Researcher: The target is shikimate kinase from Balneolaceae.

Target sequence: MNVNIKPIKQAVFLCGMMGSGKTTVGKELAKLLNVSFHDLDRLIEQRTGNSIPEIFKTEGEEAFRKIERETILDVTASLSGVIALGGGSLQNQHLTDHIKLNGWLVFIQTPIDDIAERLHRKDGRPMIAENSAEKSDLFDKISSLMEQRIPYYSQAHLTIKTGDLTPPKIAAVIVDKLAFYEQRHRS

Starting minibinder: MSDNEYVVDMEVELPDGRVVEARVYRDADDDDLYWAVEVRADGTVDEDSYVAVSDLSDIPALLAN

Predicted complex (target, then binder):
Amino acid sequence: MNVNIKPIKQAVFLCGMMGSGKTTVGKELAKLLNVSFHDLDRLIEQRTGNSIPEIFKTEGEEAFRKIERETILDVTASLSGVIALGGGSLQNQHLTDHIKLNGWLVFIQTPIDDIAERLHRKDGRPMIAENSAEKSDLFDKISSLMEQRIPYYSQAHLTIKTGDLTPPKIAAVIVDKLAFYEQRHRS
Amino acid sequence: MSDNEYVVDMEVELPDGRVVEARVYRDADDDDLYWAVEVRADGTVDEDSYVAVSDLSDIPALLAN
Repeated sequence: MNVNIKPIKQAVFLCGMMGSGKTTVGKELAKLLNVSFHDLDRLIEQRTGNSIPEIFKTEGEEAFRKIERETILDVTASLSGVIALGGGSLQNQHLTDHIKLNGWLVFIQTPIDDIAERLHRKDGRPMIAENSAEKSDLFDKISSLMEQRIPYYSQAHLTIKTGDLTPPKIAAVIVDKLAFYEQRHRS
Repeated sequence: MSDNEYVVDMEVELPDGRVVEARVYRDADDDDLYWAVEVRADGTVDEDSYVAVSDLSDIPALLAN
């Protein structure tokens, strides 16, 4: 396959659950596309000078959501690159529509079992607490969050099931699918 | 061993109406991952309440049980 990698004309947004690998995949994708990589939460913190938890504490959720929306609007107007969204960023239909009109939305779908395992290993609690009951409880919490978010994630232009693929291979698949999608559906 | 970074203590109202204090940490390796834990009235953390968080609005539901 002889493919010329060209600068994308629009931003590529990655969505998916925490622990899905969005950041790692996003960095690899940005390398392949020769564009910058950005994390939305870091952009918000850079714009405000405050951490997101501090914003929630001092100004509340409504203020945070306004800042989040304004940041996404600025990114779609002025930035070309790969942007990893926060896990809950798409819980607004208007924002989801705006992203899809102004860029590519790609859902990184990692099996819930894999997400639960990754987060369990990062938990840091003693190994004696490692048992099937704790892992099952984490799985249930992740499943419940996914159920709330799937109505938005499933609206992505592309869904990539990660399976056993490495982040570089996932990024390569995204490039191939975006190129194929543009050839078939672009007017 | 990498240590998560303490960020803030914040009050949250759980679905059952209890108001608890949640201690929030940023994950050492992942910028969009946080951890929250309930802080008891005596100032100690409830280690069994420790949960992964990607959106802080989810903390009440995640700490509930």

Modeller: None of these binders has been made or tested, so all structures and binding effects are predictions.

Researcher: The first step edits the binder with R26H and V53I. What happens?

Modeller: The pair is predicted to impair binding severely, so the starting design remains the baseline. Binder R26, on strand 2, forms a salt bridge with target E45, despite lying near the like-charged target R42. Binder V53, on strand 4, only grazes target M18. Histidine is shorter and mostly neutral, so it may forfeit the bridge, but the variant cannot be placed reliably enough to tell.

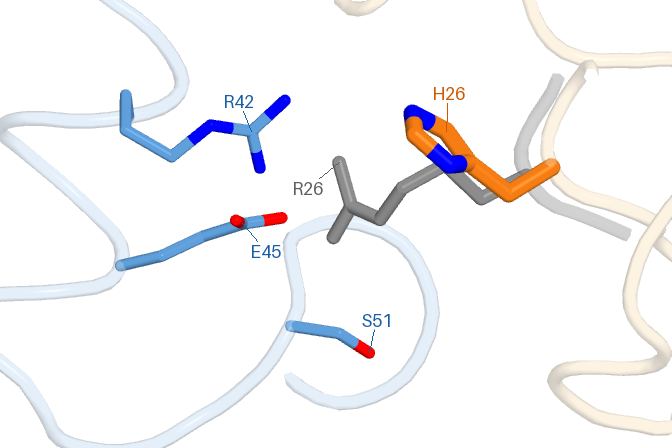
Binder edit R26H near target R42, E45 and S51, with the old side chain gray, the new one orange and target residues blue. The close-ups each come from a single predicted structure, whose polar contacts are dashed; the discussion ignores those that don't recur across predictions.

Researcher: What about D9G with D31A?

Modeller: This step is predicted to impair binding. Binder position 9 keeps its backbone hydrogen bond to target K57, while loop position 31 still touches target R42 but loses their salt bridge. That loss could matter, or flexible glycine could loosen strand 1; the pairing leaves the cause open.

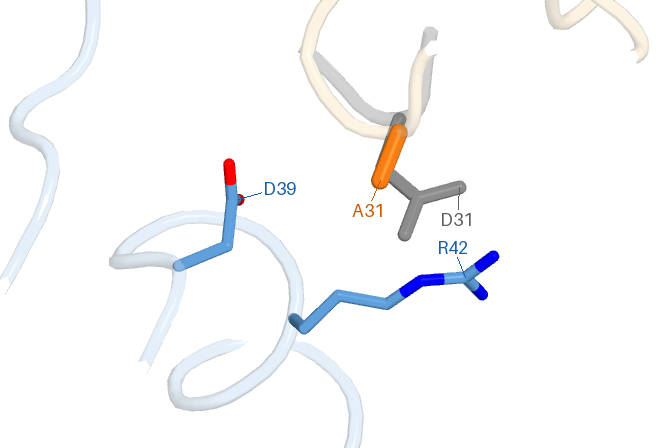
Binder edit D31A with target D39 and R42.

Researcher: And Y34A with D55T?

Modeller: Predicted binding is greatly impaired. In the baseline, binder Y34 on strand 3 rests against target P53, and binder loop residue D55 pairs with target R65 while touching target G88. The variant's position is uncertain, but removing both a ring and a charge plausibly weakens those attachments.

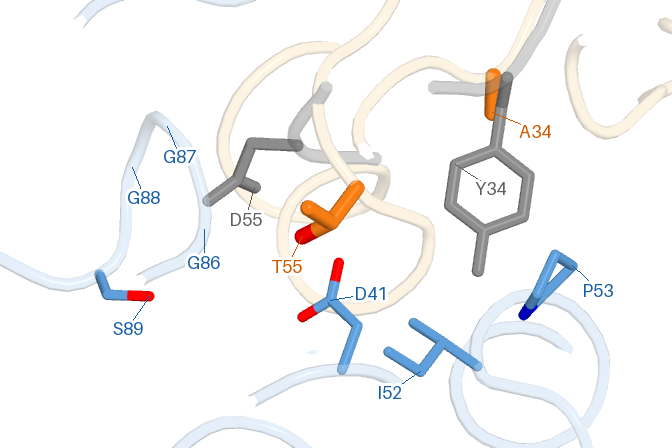
Binder edits D55T and Y34A, overlaid on the earlier design's pose, with target D41, I52, P53 and G86 to S89.

Researcher: How do A52G and L56F fare?

Modeller: They are predicted to impair binding. Binder A52 on strand 4 touches target M18 and L119, and binder L56, in the helix, sits against target I52, P53 and F56. No dependable arrangement emerges for the variant. Phenylalanine may fit that hydrophobic patch poorly, or glycine may destabilize the strand.

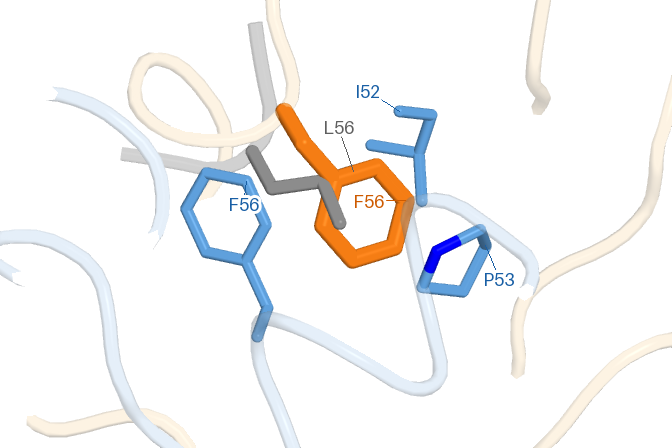
Binder edit L56F with target I52, P53 and F56.

Researcher: What do Y34W and A61L do?

Modeller: They are predicted to improve binding, and both enter the baseline. Binder W34 keeps the contact with target P53 and also reaches target I52. In the binder's helix, L61 meets target L145, where alanine had no consistent partner. Elsewhere, binder D30 gains a hydrogen bond to target T23, and binder A52 leaves target M18. Covering more hydrophobic surface is a likely benefit, though neither edit can be credited alone.

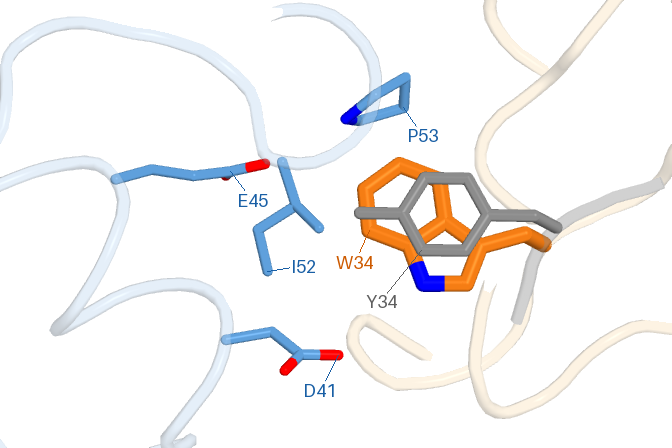
Binder edit Y34W with target D41, E45, I52 and P53.

Researcher: From that baseline, what about V7L and D9W?

Modeller: These strand 1 edits are expected to impair binding. Binder L7 loses valine's contact with target P53, and binder W9 simply keeps the backbone hydrogen bond to target K57. Binder M10 separates from target K57, and binder W35 and Y50 from target D123, although W35 picks up target R125. The added bulk seems to disturb the fit.

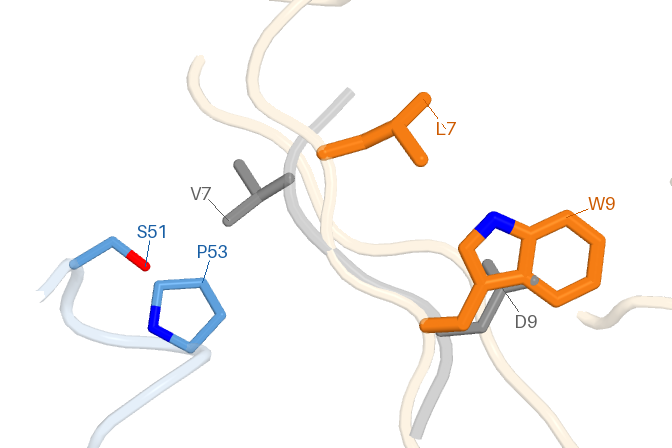
Binder edits D9W and V7L with target S51 and P53.

Researcher: And D27Q with A52F?

Modeller: The prediction is impaired binding. Binder F52 extends beyond target L119 to K122 and D123, but binder loop position 27 loses its salt bridge to target K122. Binder D31 leaves target D39 and R42 to pair with that lysine, and the bond from binder D30 to target T23 disappears. The ring's broader contact apparently fails to offset the rearranged loop.

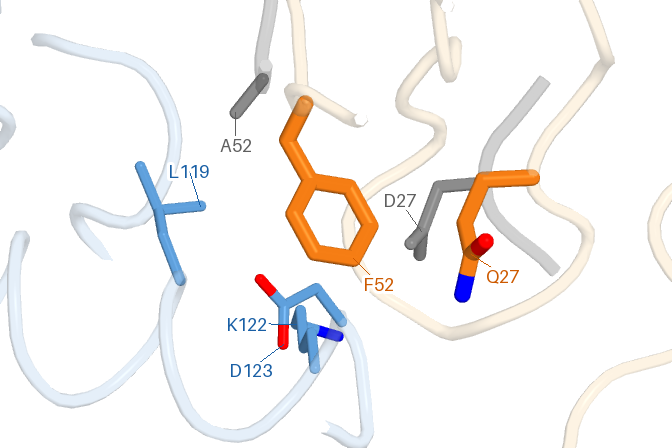
Binder edits A52F and D27Q with target L119, K122 and D123.

Researcher: What comes of W34F and Y50F?

Modeller: Predicted binding is essentially unchanged, so the baseline stays. Binder F34 holds target P53 but loses I52. Binder loop residue Y50 touches target D123 and R125, with a backbone hydrogen bond to the latter; F50 instead lies against target R125, M127 and I128. Both positions may tolerate another aromatic ring, or the effects may cancel.

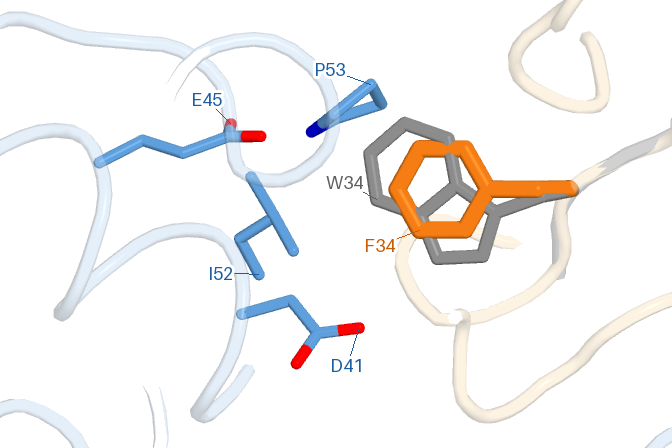
Binder edit W34F with target D41, E45, I52 and P53.

Researcher: How about D27T with L62T?

Modeller: This step is predicted to impair binding sharply. In the baseline, binder D27 pairs with target K122, and binder helix residue L62 lies against target K141 and makes a backbone hydrogen bond to it. The new contacts are too uncertain to read. Threonine offers neither aspartate's charge nor leucine's hydrophobic reach, and either loss could contribute.

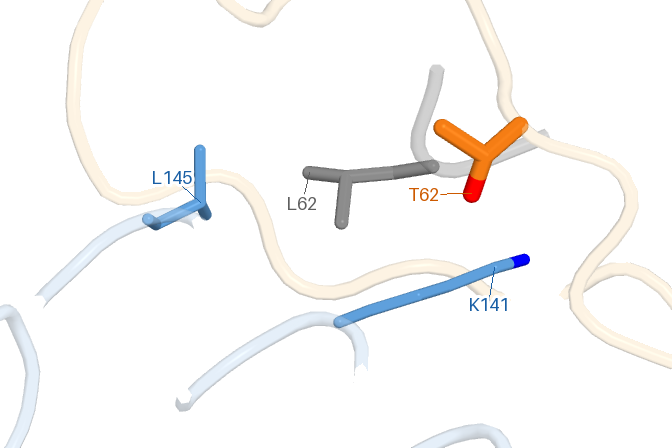
Binder edit L62T, overlaid on the earlier design's pose, with target K141 and L145.

Researcher: What happens with D27Y and D30F?

Modeller: Together they are predicted to impair binding. Binder Y27 touches target K122 without a salt bridge, while binder F30 gives up the hydrogen bond to target T23 and only brushes that lysine. Binder D32 also loses its bridge to target K22. Aromatic rings look like poor substitutes for acids in a loop facing lysines.

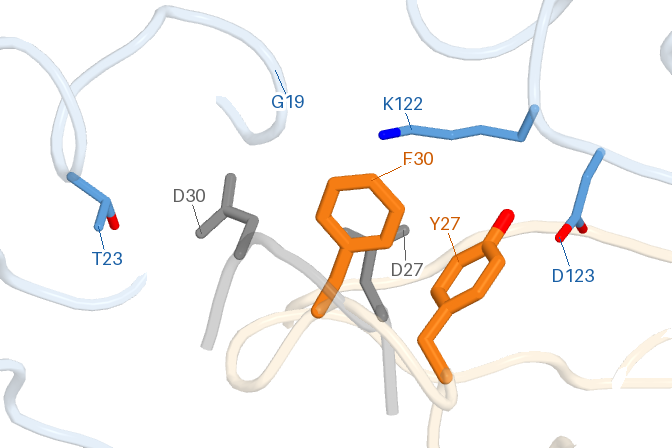
Binder edits D27Y and D30F with target G19, T23, K122 and D123.

Researcher: And V24T with L62V?

Modeller: They are predicted to impair binding greatly. Binder position 24, on strand 2, still touches target P53. Binder V62 keeps the backbone hydrogen bond to target K141 but no longer nestles against it, and binder S54 loses its hydrogen bond to target R149. Both replacements for L62 are shorter and beta-branched, which helices tend to disfavor. That suggests leucine matters, though each came with another edit.

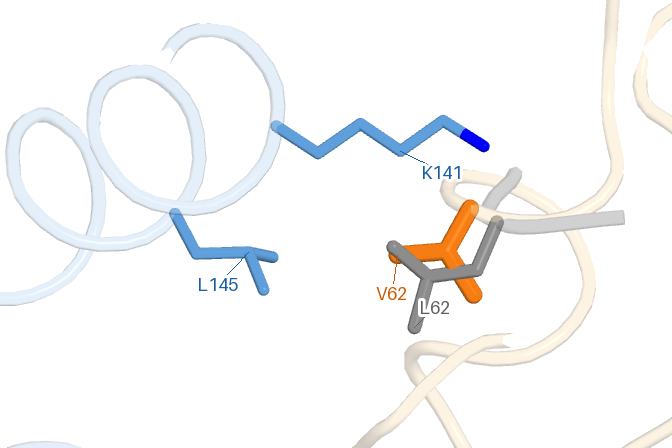
Binder edit L62V with target K141 and L145.

Researcher: What do D27E and D31N do?

Modeller: They leave predicted binding about level and are not kept. Binder E27 loses the bridge to target K122 and just skims target G124. Binder N31 touches target R42 without a bridge, but no longer holds a negative charge beside target D39. Binder D32 trades its bridge to target K22 for a hydrogen bond to target T23. Reduced repulsion may balance the losses; these particular bridges appear dispensable here.

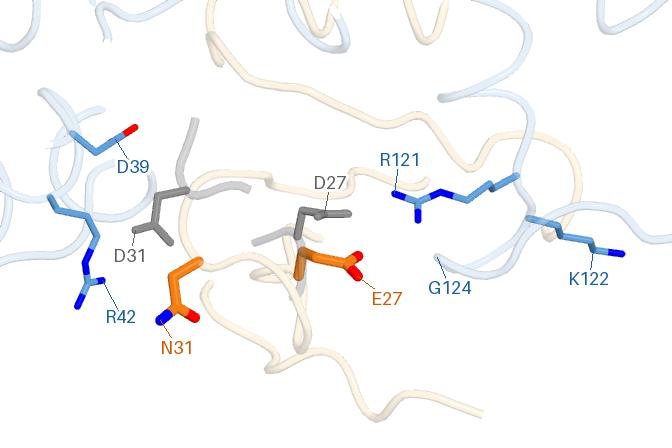
Binder edits D31N and D27E with target D39, R42, R121, K122 and G124.

Researcher: How about D29E with S54D?

Modeller: These loop edits are predicted to improve binding greatly, and both join the baseline. Binder D29 has only a glancing contact with target K122, whereas the longer E29 forms a salt bridge. Binder D54 stays against target M18, adds a hydrogen bond to its backbone, and turns serine's hydrogen bond with target R149 into a salt bridge. A carboxylate seems well suited between a backbone amide and an arginine, although the two edits' shares are unresolved.

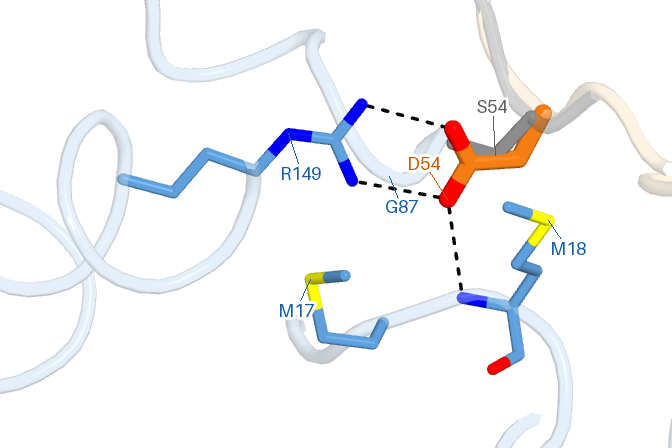
Binder edit S54D with target M17, M18, G87 and R149.

Researcher: What comes of W34Y and D54F?

Modeller: Binding is predicted to be heavily impaired. Binder Y34 keeps target P53 but loses I52. Binder F54 touches target M18 and L119, giving up the backbone hydrogen bond and the bridge to target R149. Binder E29 also loses its bridge to target K122, while binder D55 gains a hydrogen bond to the backbone of target G88. Since F34 also lost I52 with little net effect, position 54 is the likelier cause.

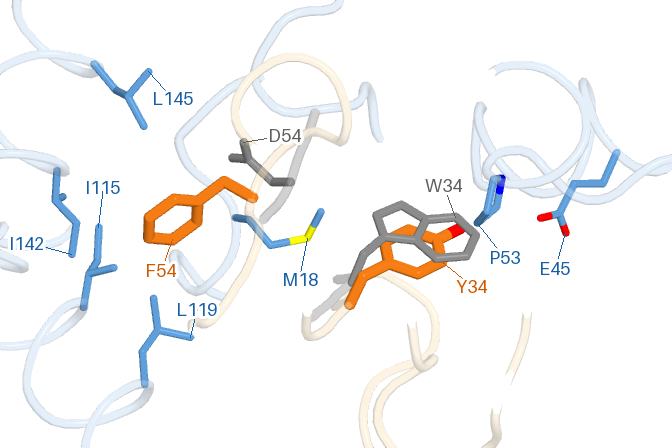
Binder edits D54F and W34Y with target residues including M18, P53, L119 and L145.

Researcher: And E21T with D31S?

Modeller: Little change in binding is predicted, and the baseline holds. Binder position 21, on strand 2, has no consistent target partner with either residue. Binder S31 replaces the bridge to target R42 with a hydrogen bond to target D39. As with asparagine, a small polar residue seems sufficient there.

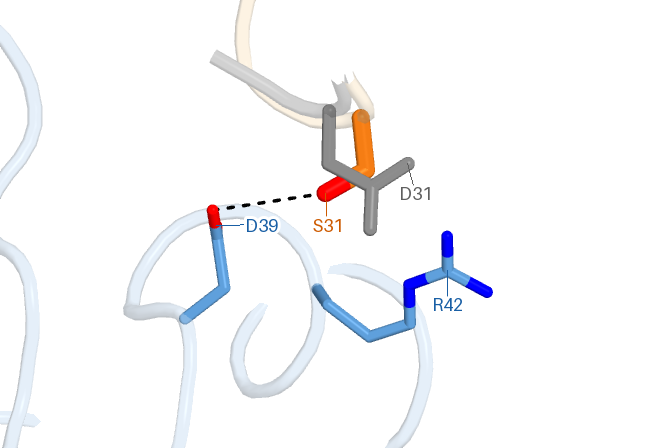
Binder edit D31S with target D39 and R42.

Researcher: Which design is best overall?

Modeller: The one carrying D29E, Y34W, S54D and A61L. Together these are predicted to improve binding greatly over the start, and the interface is modelled with confidence.

Final sequence: MSDNEYVVDMEVELPDGRVVEARVYRDAEDDDLWWAVEVRADGTVDEDSYVAVDDLSDIPLLLAN

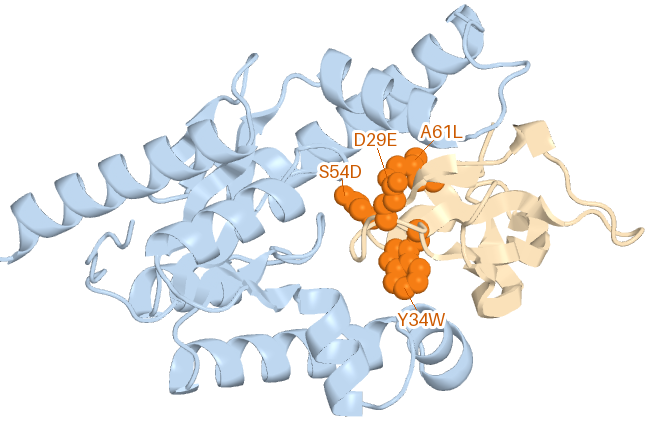
The final complex, with the target pale blue, the binder pale orange and side chains that differ from the start as orange spheres.

Researcher: What does this target want from a binder?

Modeller: The predictions favor acids facing its basic residues: binder D54 and D58 at target R149, binder D55 at target R65, and binder D27 and E29 at target K122. They also favor fitted hydrophobic contacts, with an aromatic at binder position 34 against target P53, and binder leucines at 56, 61 and 62 against target I52/P53/F56, L145 and K141 respectively. Binder position 31 appears to accept small, neutral polar residues.

Because the edits come in pairs, single-position preferences remain inferences. With that caveat, the predictions disfavor aromatics replacing the binder's acids at 27, 30 or 54, glycine in its strands, extra bulk at 7, 9, 52 or 56, and short beta-branched residues at 62.